Mutating a minibinder against Membrane-associated initiation of head vertex

A binder at this site must cover hydrophobic side chains on a helix and neighbouring strands while accommodating the tyrosines and charged residues around them. The target is Membrane-associated initiation of head vertex, and the binder is a helical protein of 87 residues.

Target sequence: MKLKHTSKTSDYTLKILYKSDDITDAVRQLHELGHGISRGLAPEQHYWRVLGSILGKQYILGVYDSQGDLVGAVSYYPEAVEDCHYVEPVLYTDFFVLKPDNGAAVSVIMQGLHAIAKCMRAGRIAISRSTSSNTYKTTYHLVRSE

Starting binder: MSRLERILRRIIRGADEESKANIKEVLEEVREPLKKGSEEALEELMKTNFFKDPESLYKSVLKMFIASNPDIEEALEAVERALKELE

A model of the two together, with the target as the first chain:
Amino acid sequence: MKLKHTSKTSDYTLKILYKSDDITDAVRQLHELGHGISRGLAPEQHYWRVLGSILGKQYILGVYDSQGDLVGAVSYYPEAVEDCHYVEPVLYTDFFVLKPDNGAAVSVIMQGLHAIAKCMRAGRIAISRSTSSNTYKTTYHLVRSE
Amino acid sequence: MSRLERILRRIIRGADEESKANIKEVLEEVREPLKKGSEEALEELMKTNFFKDPESLYKSVLKMFIASNPDIEEALEAVERALKELE
């Protein structure tokens, strides 16, 4: 179903979370949306694993609803890095979650990732999604130069 | 050469003229807070971090990437070298 983006006045806003306390707070709020919970990790174990993968390594692009509540996040490596398959560096993402009923925020998140990628001169944005318990699919989204 | 300096050089060399002007504006904006070594001044610079459109996010991404560098002296040197390259 196609969203009627142009007719809505509801707004999501983005914030880049880079300070350890802000990252920790975002992970605390959102980590239970991750696949590890559905695969049997205890919540506290999952929290520490997600936090450990992000702190000191990644930033979080946080998505807030019109009430100012954090409703989603994508973690990403702030430096675009070389990938052996592409001429241009790649912006890698990792943790990517949204609370229920916030599907409209996906386009806002993607716009934010594209802006980050353009600034950092990445040619592609790598997003991985679990397709089964043993399989991940990585899609490399082409960044338009205009 | 620092990691930040290498990244800034890549950003500048891949940018068109309009983007170079935007990059220069950001570098000039962060230079004085970095010179003072003021964590408060850097946080004030980044207070308006909520974005609704890609273009305003672009400048803020760069500003935040520089201001979040844990080594303020390294960041200042990288900014000053990047400004010199833009001249």

All structures and mutation effects here come from computer prediction, not measurement. Each mutant alters the working design, meaning the best binder so far.

In the starting binder, loop residue Asn49 rests against target Lys15. What does Asn49 to Asp do? The mutation is predicted to be harmful and is dropped. A carboxylate near lysine looks attractive, but no reliable pose emerges to explain the result.

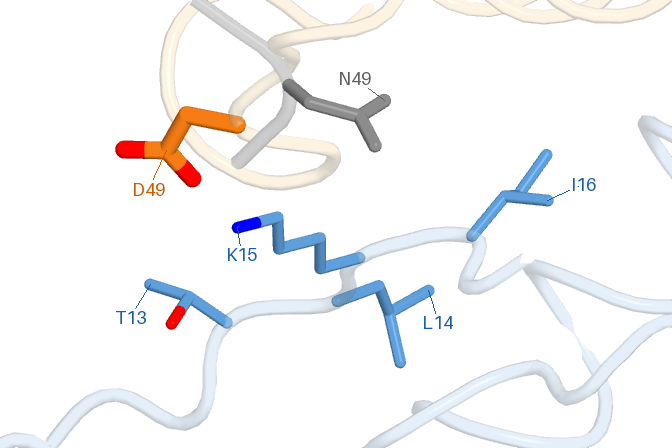
Asn49 to Asp, overlaid on the earlier pose near target Lys15, with the old side chain gray, the new one orange and target residues blue. These views use one predicted model apiece and draw its polar contacts as dashes; only those that persist from model to model count as bonds in the text.

Arg10, in helix 1, touches target Pro89 and hydrogen-bonds to the backbone of target Met120. How does Arg10 to Asn fare? It is predicted to be harmful. The mutant's placement is uncertain, though asparagine may be too short to reach those partners.

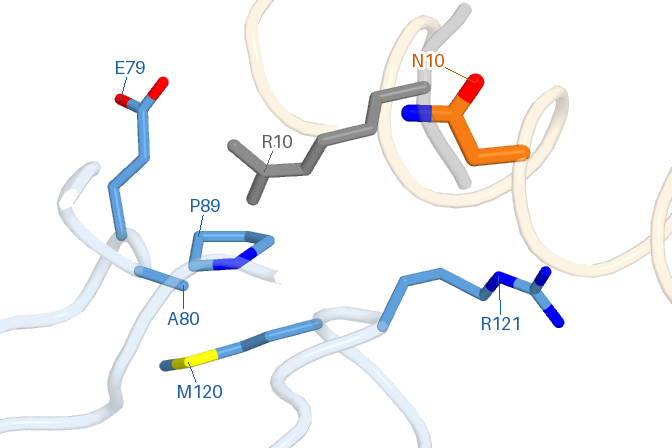
Arg10 to Asn, near target Pro89, Met120 and Arg121.

Glu43, in helix 3, forms a salt bridge with target Lys19. What follows from Glu43 to Lys? The reversal is predicted to be harmful. No dependable pose results, but repulsion between the lysines is a plausible cause.

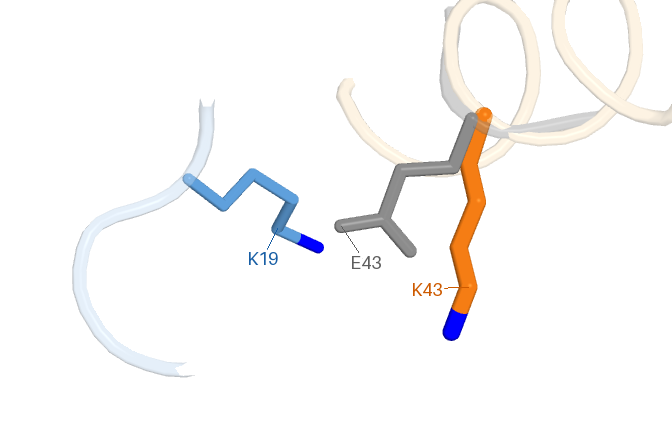
Glu43 to Lys, overlaid on the earlier pose beside target Lys19.

Val61, in helix 4, sits against target Ile16, Ile116 and Cys119. What does Val61 to His do? It is predicted to be very helpful and enters the working design. Histidine contacts target Tyr59, Tyr76, Pro78, Ile116 and Met120, hydrogen-bonding to Tyr76 and the Pro78 backbone. Its ring probably fills the space while satisfying polar groups that valine cannot.

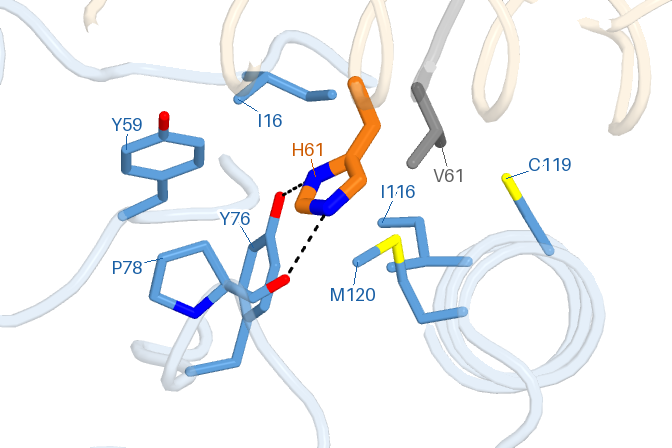
Val61 to His, among target Tyr59, Tyr76, Pro78 and Ile116.

With those ring contacts and hydrogen bonds in place, what comes of His61 to Ser? This is predicted to be very harmful, so histidine stays. The mutant has no trustworthy pose, but its result suggests that polarity without bulk and reach is insufficient.

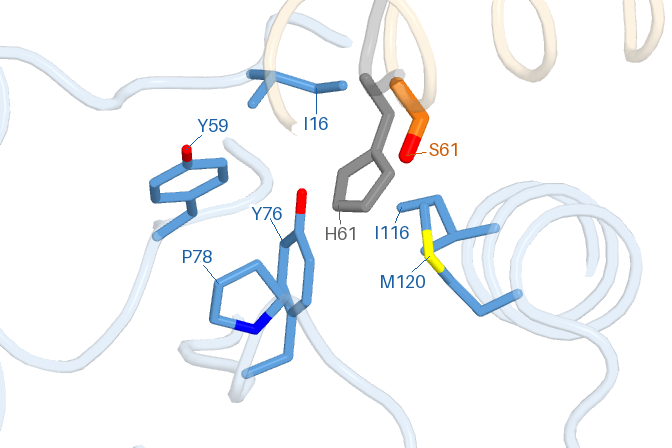
His61 to Ser, near target Tyr59, Tyr76 and Pro78.

Binder Glu43 now only grazes target Lys19, while Leu57, in helix 4, meets target Leu14, Ile16, Leu61, Gly112 and Ile116. How do Glu43 to Gln and Leu57 to Phe fare together? The pair is predicted to be very harmful. Glutamine hydrogen-bonds to Lys19 and phenylalanine keeps leucine's partners, but hydrogen bonds to target Arg121 and Tyr18 disappear elsewhere. The larger ring may shift the binder, although neither mutation is tested alone.

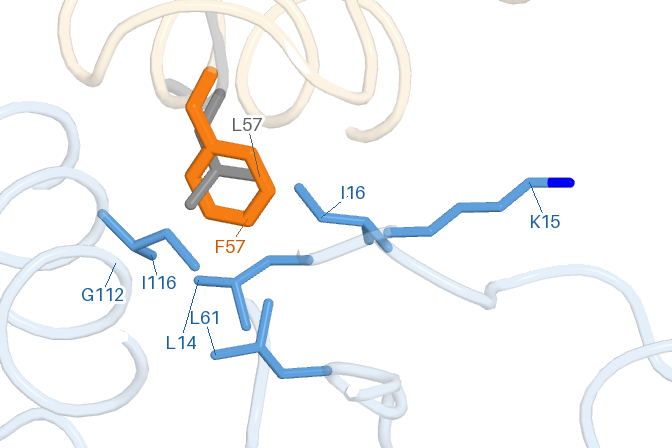
Leu57 to Phe, among target Leu14, Ile16, Leu61 and Ile116.

Ile7, in helix 1, lies against target Glu79. Does Ile7 to Tyr matter? It is predicted to be harmless, with no gain, and is not kept. Tyrosine adds contact with target Met120 while binder His61 loses it, perhaps an even trade.

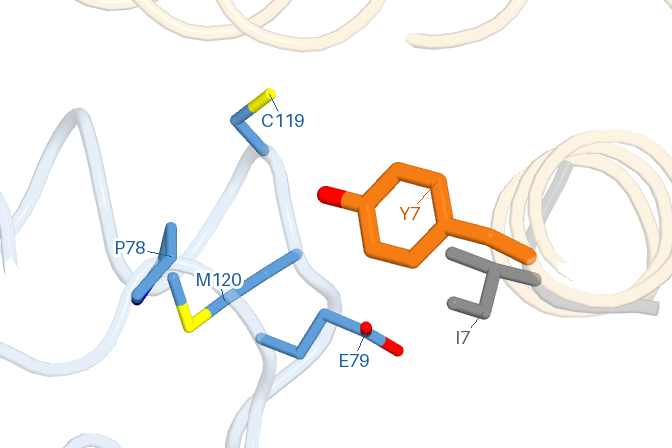
Ile7 to Tyr, beside target Glu79 and Met120.

Met46, in helix 3, touches target Tyr18 and makes a backbone hydrogen bond to it. What about Met46 to Ser? This mutation is predicted to be harmless, and methionine stays. Serine preserves both interactions and adds a hydrogen bond to Tyr18, possibly offsetting its smaller surface.

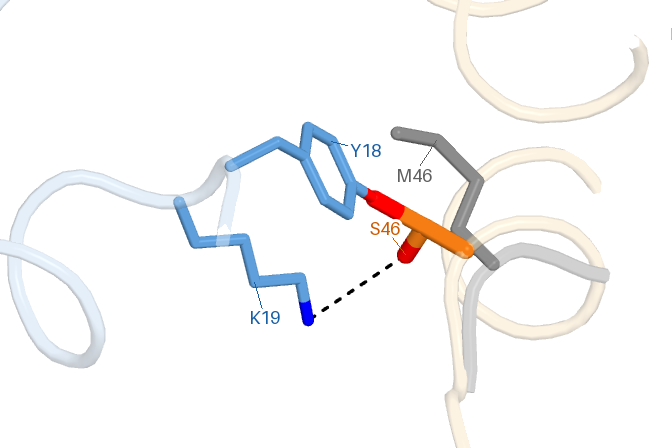
Met46 to Ser, beside target Tyr18 and Lys19.

Binder Leu57 faces the hydrophobic patch around target Ile16 and Ile116. What does Leu57 to Glu do? It is predicted to be very harmful. Glutamate only brushes target Leu14, Ile16, Gln111, Gly112 and Ala115, probably because burying an unpaired charge is costly.

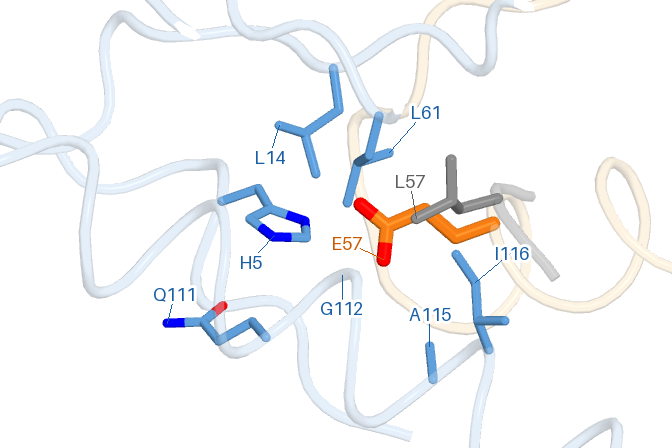
Leu57 to Glu, near target Leu14, Gln111, Gly112 and Ile116.

Gly14, in helix 1, hydrogen-bonds through its backbone to target Arg121. How does Gly14 to Ile fare? The added side chain is predicted to be harmful. Isoleucine keeps the bond and leans on Arg121, while binder Met46 loses its bond to target Tyr18. The bulk may nudge the binder out of position.

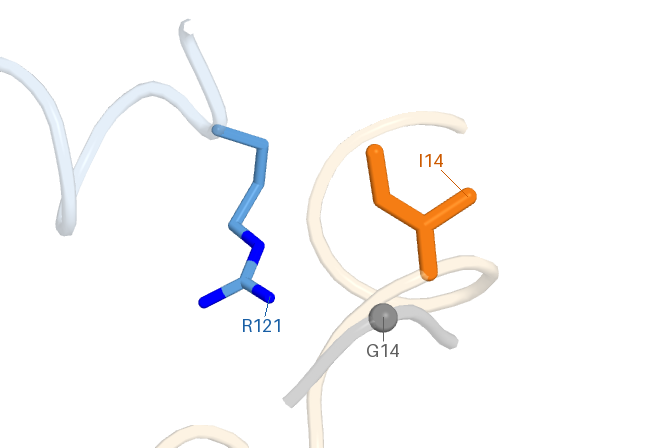
Gly14 to Ile, beside target Arg121.

Ser19, in helix 2, has no consistent target partner. What follows from Ser19 to Glu? It is predicted to be very helpful and joins the working design. Glutamate touches target Lys118 and forms a salt bridge with target Arg121, while binder Tyr58 also reaches Lys118. A larger polar side chain may suit this basic edge, though the charge itself need not be responsible.

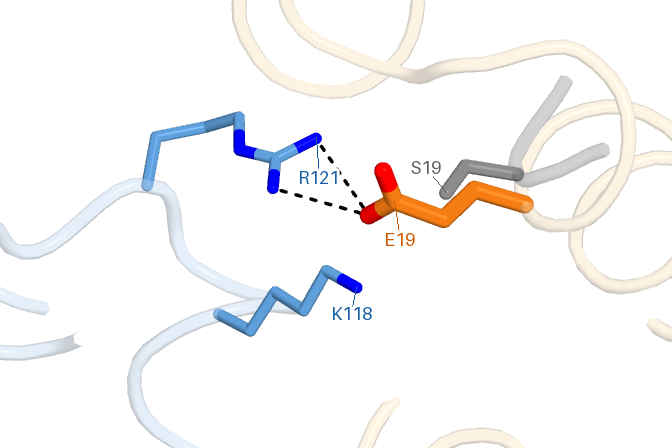
Ser19 to Glu, beside target Lys118 and Arg121.

In helix 4, Leu57 contacts target Ile16, Leu61, Gly112 and Ile116, while Met64 touches target Ile16 and Tyr18 and makes a backbone hydrogen bond to target Tyr59. What do Leu57 to Ala and Met64 to Thr do together? They are predicted to be helpful, and both are carried forward. Alanine retains Gly112 and Ile116, threonine meets Tyr18 and Tyr59, and binder Ser68 gains contact with Tyr18. Smaller side chains may seat the helix better, but the credit cannot be divided.

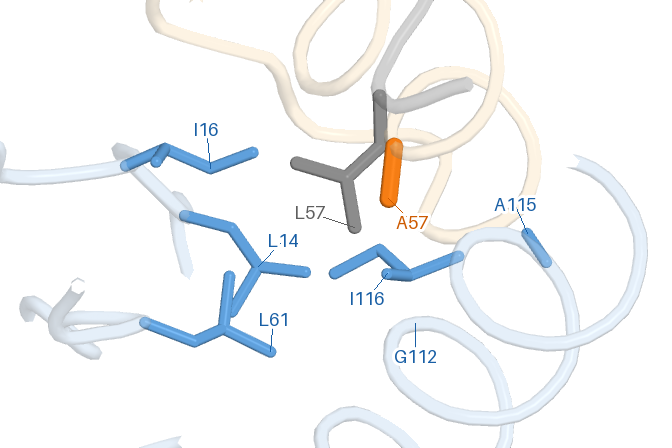
Leu57 to Ala, near target Gly112 and Ile116.

Tyr58, in helix 4, covers target Ala115, Lys118 and Cys119. Does Tyr58 to Phe change anything? It is predicted to be harmless and is not adopted. Phenylalanine keeps only Cys119, and binder Glu19 also leaves Lys118, suggesting that contact with this lysine is dispensable.

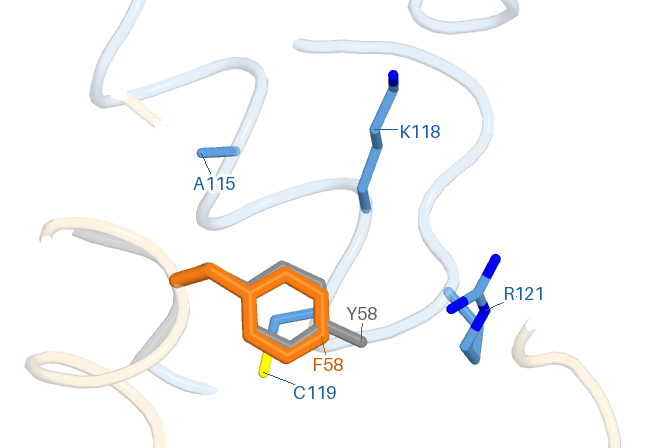
Tyr58 to Phe, near target Ala115, Lys118 and Cys119.

Ile11, in helix 1, touches target Met120. What comes of Ile11 to Trp? The mutation is predicted to be harmless, leaving the working design unchanged. Tryptophan spans target Cys119, Met120 and Arg121 and hydrogen-bonds to the Met120 backbone. Binder Arg10 loses its hold on Arg121, which may cancel the gain.

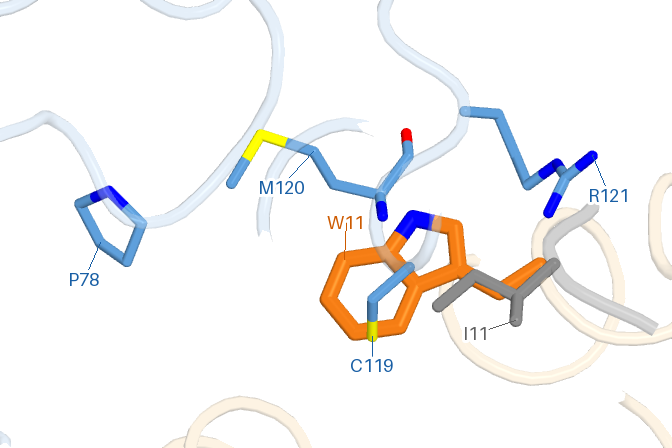
Ile11 to Trp, near target Cys119, Met120 and Arg121.

The binder's loop residue Phe50 lies on target Thr13 and Lys15, while Ser68, in helix 4, touches target Tyr18 and hydrogen-bonds to target Tyr59. How do Phe50 to Tyr and Ser68 to Tyr fare? Together they are predicted to be harmless, and neither is kept. The packing partners persist but the bond to Tyr59 goes, so it appears nonessential here.

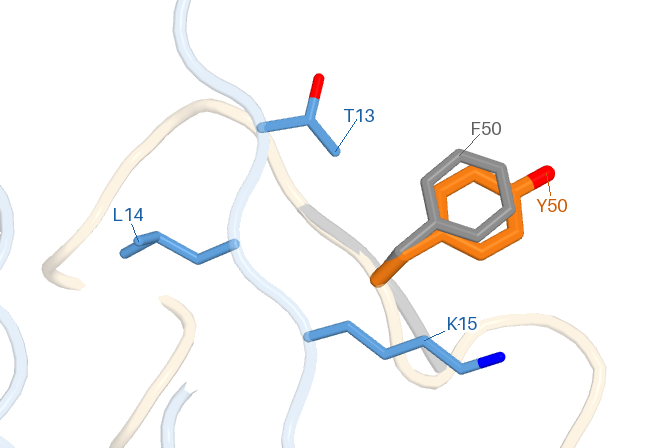
Phe50 to Tyr, beside target Thr13 and Lys15.

Binder Glu19 contacts target Lys118 and pairs with target Arg121. What does Glu19 to Asn do? It is predicted to be harmless, though glutamate stays. Asparagine only skims Lys118 and forms no salt bridge, so that bridge alone cannot explain the earlier gain over serine. Contacts gained elsewhere, including binder Glu43 pairing with target Lys19, may compensate.

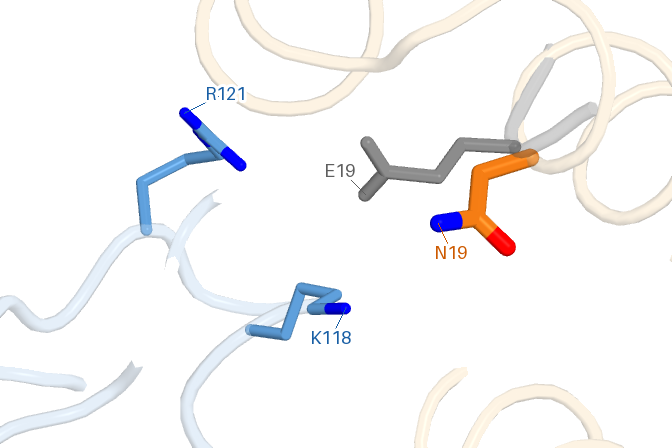
Glu19 to Asn, beside target Lys118 and Arg121.

Ala15, in a binder loop, grazes target Arg121, and binder Met46 rests on target Tyr18. What follows from Ala15 to Asn with Met46 to Tyr? The combination is predicted to be harmful. Asparagine still makes only glancing contact, while tyrosine reaches target Lys15, Tyr18, Lys19 and Asp22, hydrogen-bonding to the last. These contacts do not explain the setback, and either mutation could be responsible.

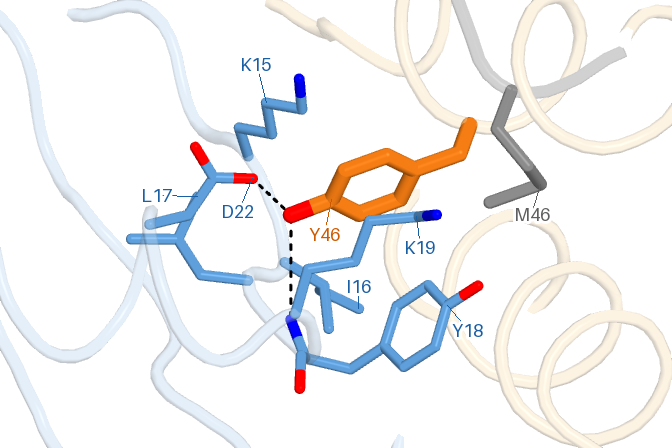
Met46 to Tyr, among target Lys15, Tyr18, Lys19 and Asp22.

The best design overall carries Ser19 to Glu, Leu57 to Ala, Val61 to His and Met64 to Thr, and is predicted to be far better than the start.

Its sequence: MSRLERILRRIIRGADEEEKANIKEVLEEVREPLKKGSEEALEELMKTNFFKDPESAYKSHLKTFIASNPDIEEALEAVERALKELE

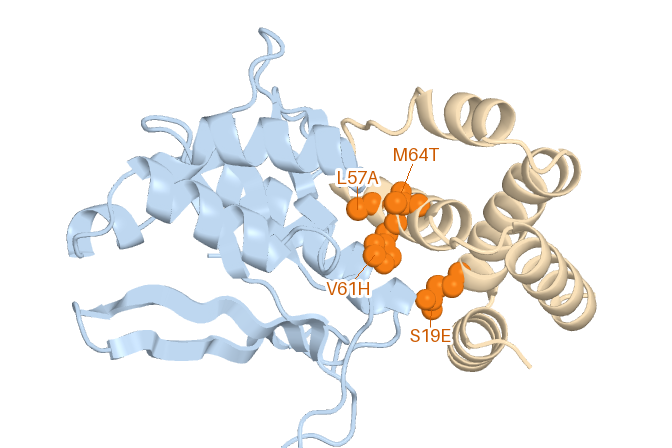
The final complex, with the target pale blue, the binder pale orange and side chains that differ from the start as orange spheres.

The predictions favor an interface built on binder helix 4, with His61 supplying both bulk and hydrogen bonds to target Tyr76 and Pro78. They favor small Ala57 and Thr64 as a pair, with aromatic residues at binder positions 58 and 65 covering target Cys119 and Met120. Around this core, the binder does best keeping long Arg10, tiny Gly14, Glu43 and neutral Asn49, with glutamate or asparagine at position 19.

They disfavor negative charge at binder positions 49 and 57, lysine at 43, isoleucine at 14, asparagine at 10 and serine at 61. Larger rings at 46 and 57 are suspect, although each appears only alongside another mutation, and extra contacts alone do not ensure better predicted binding.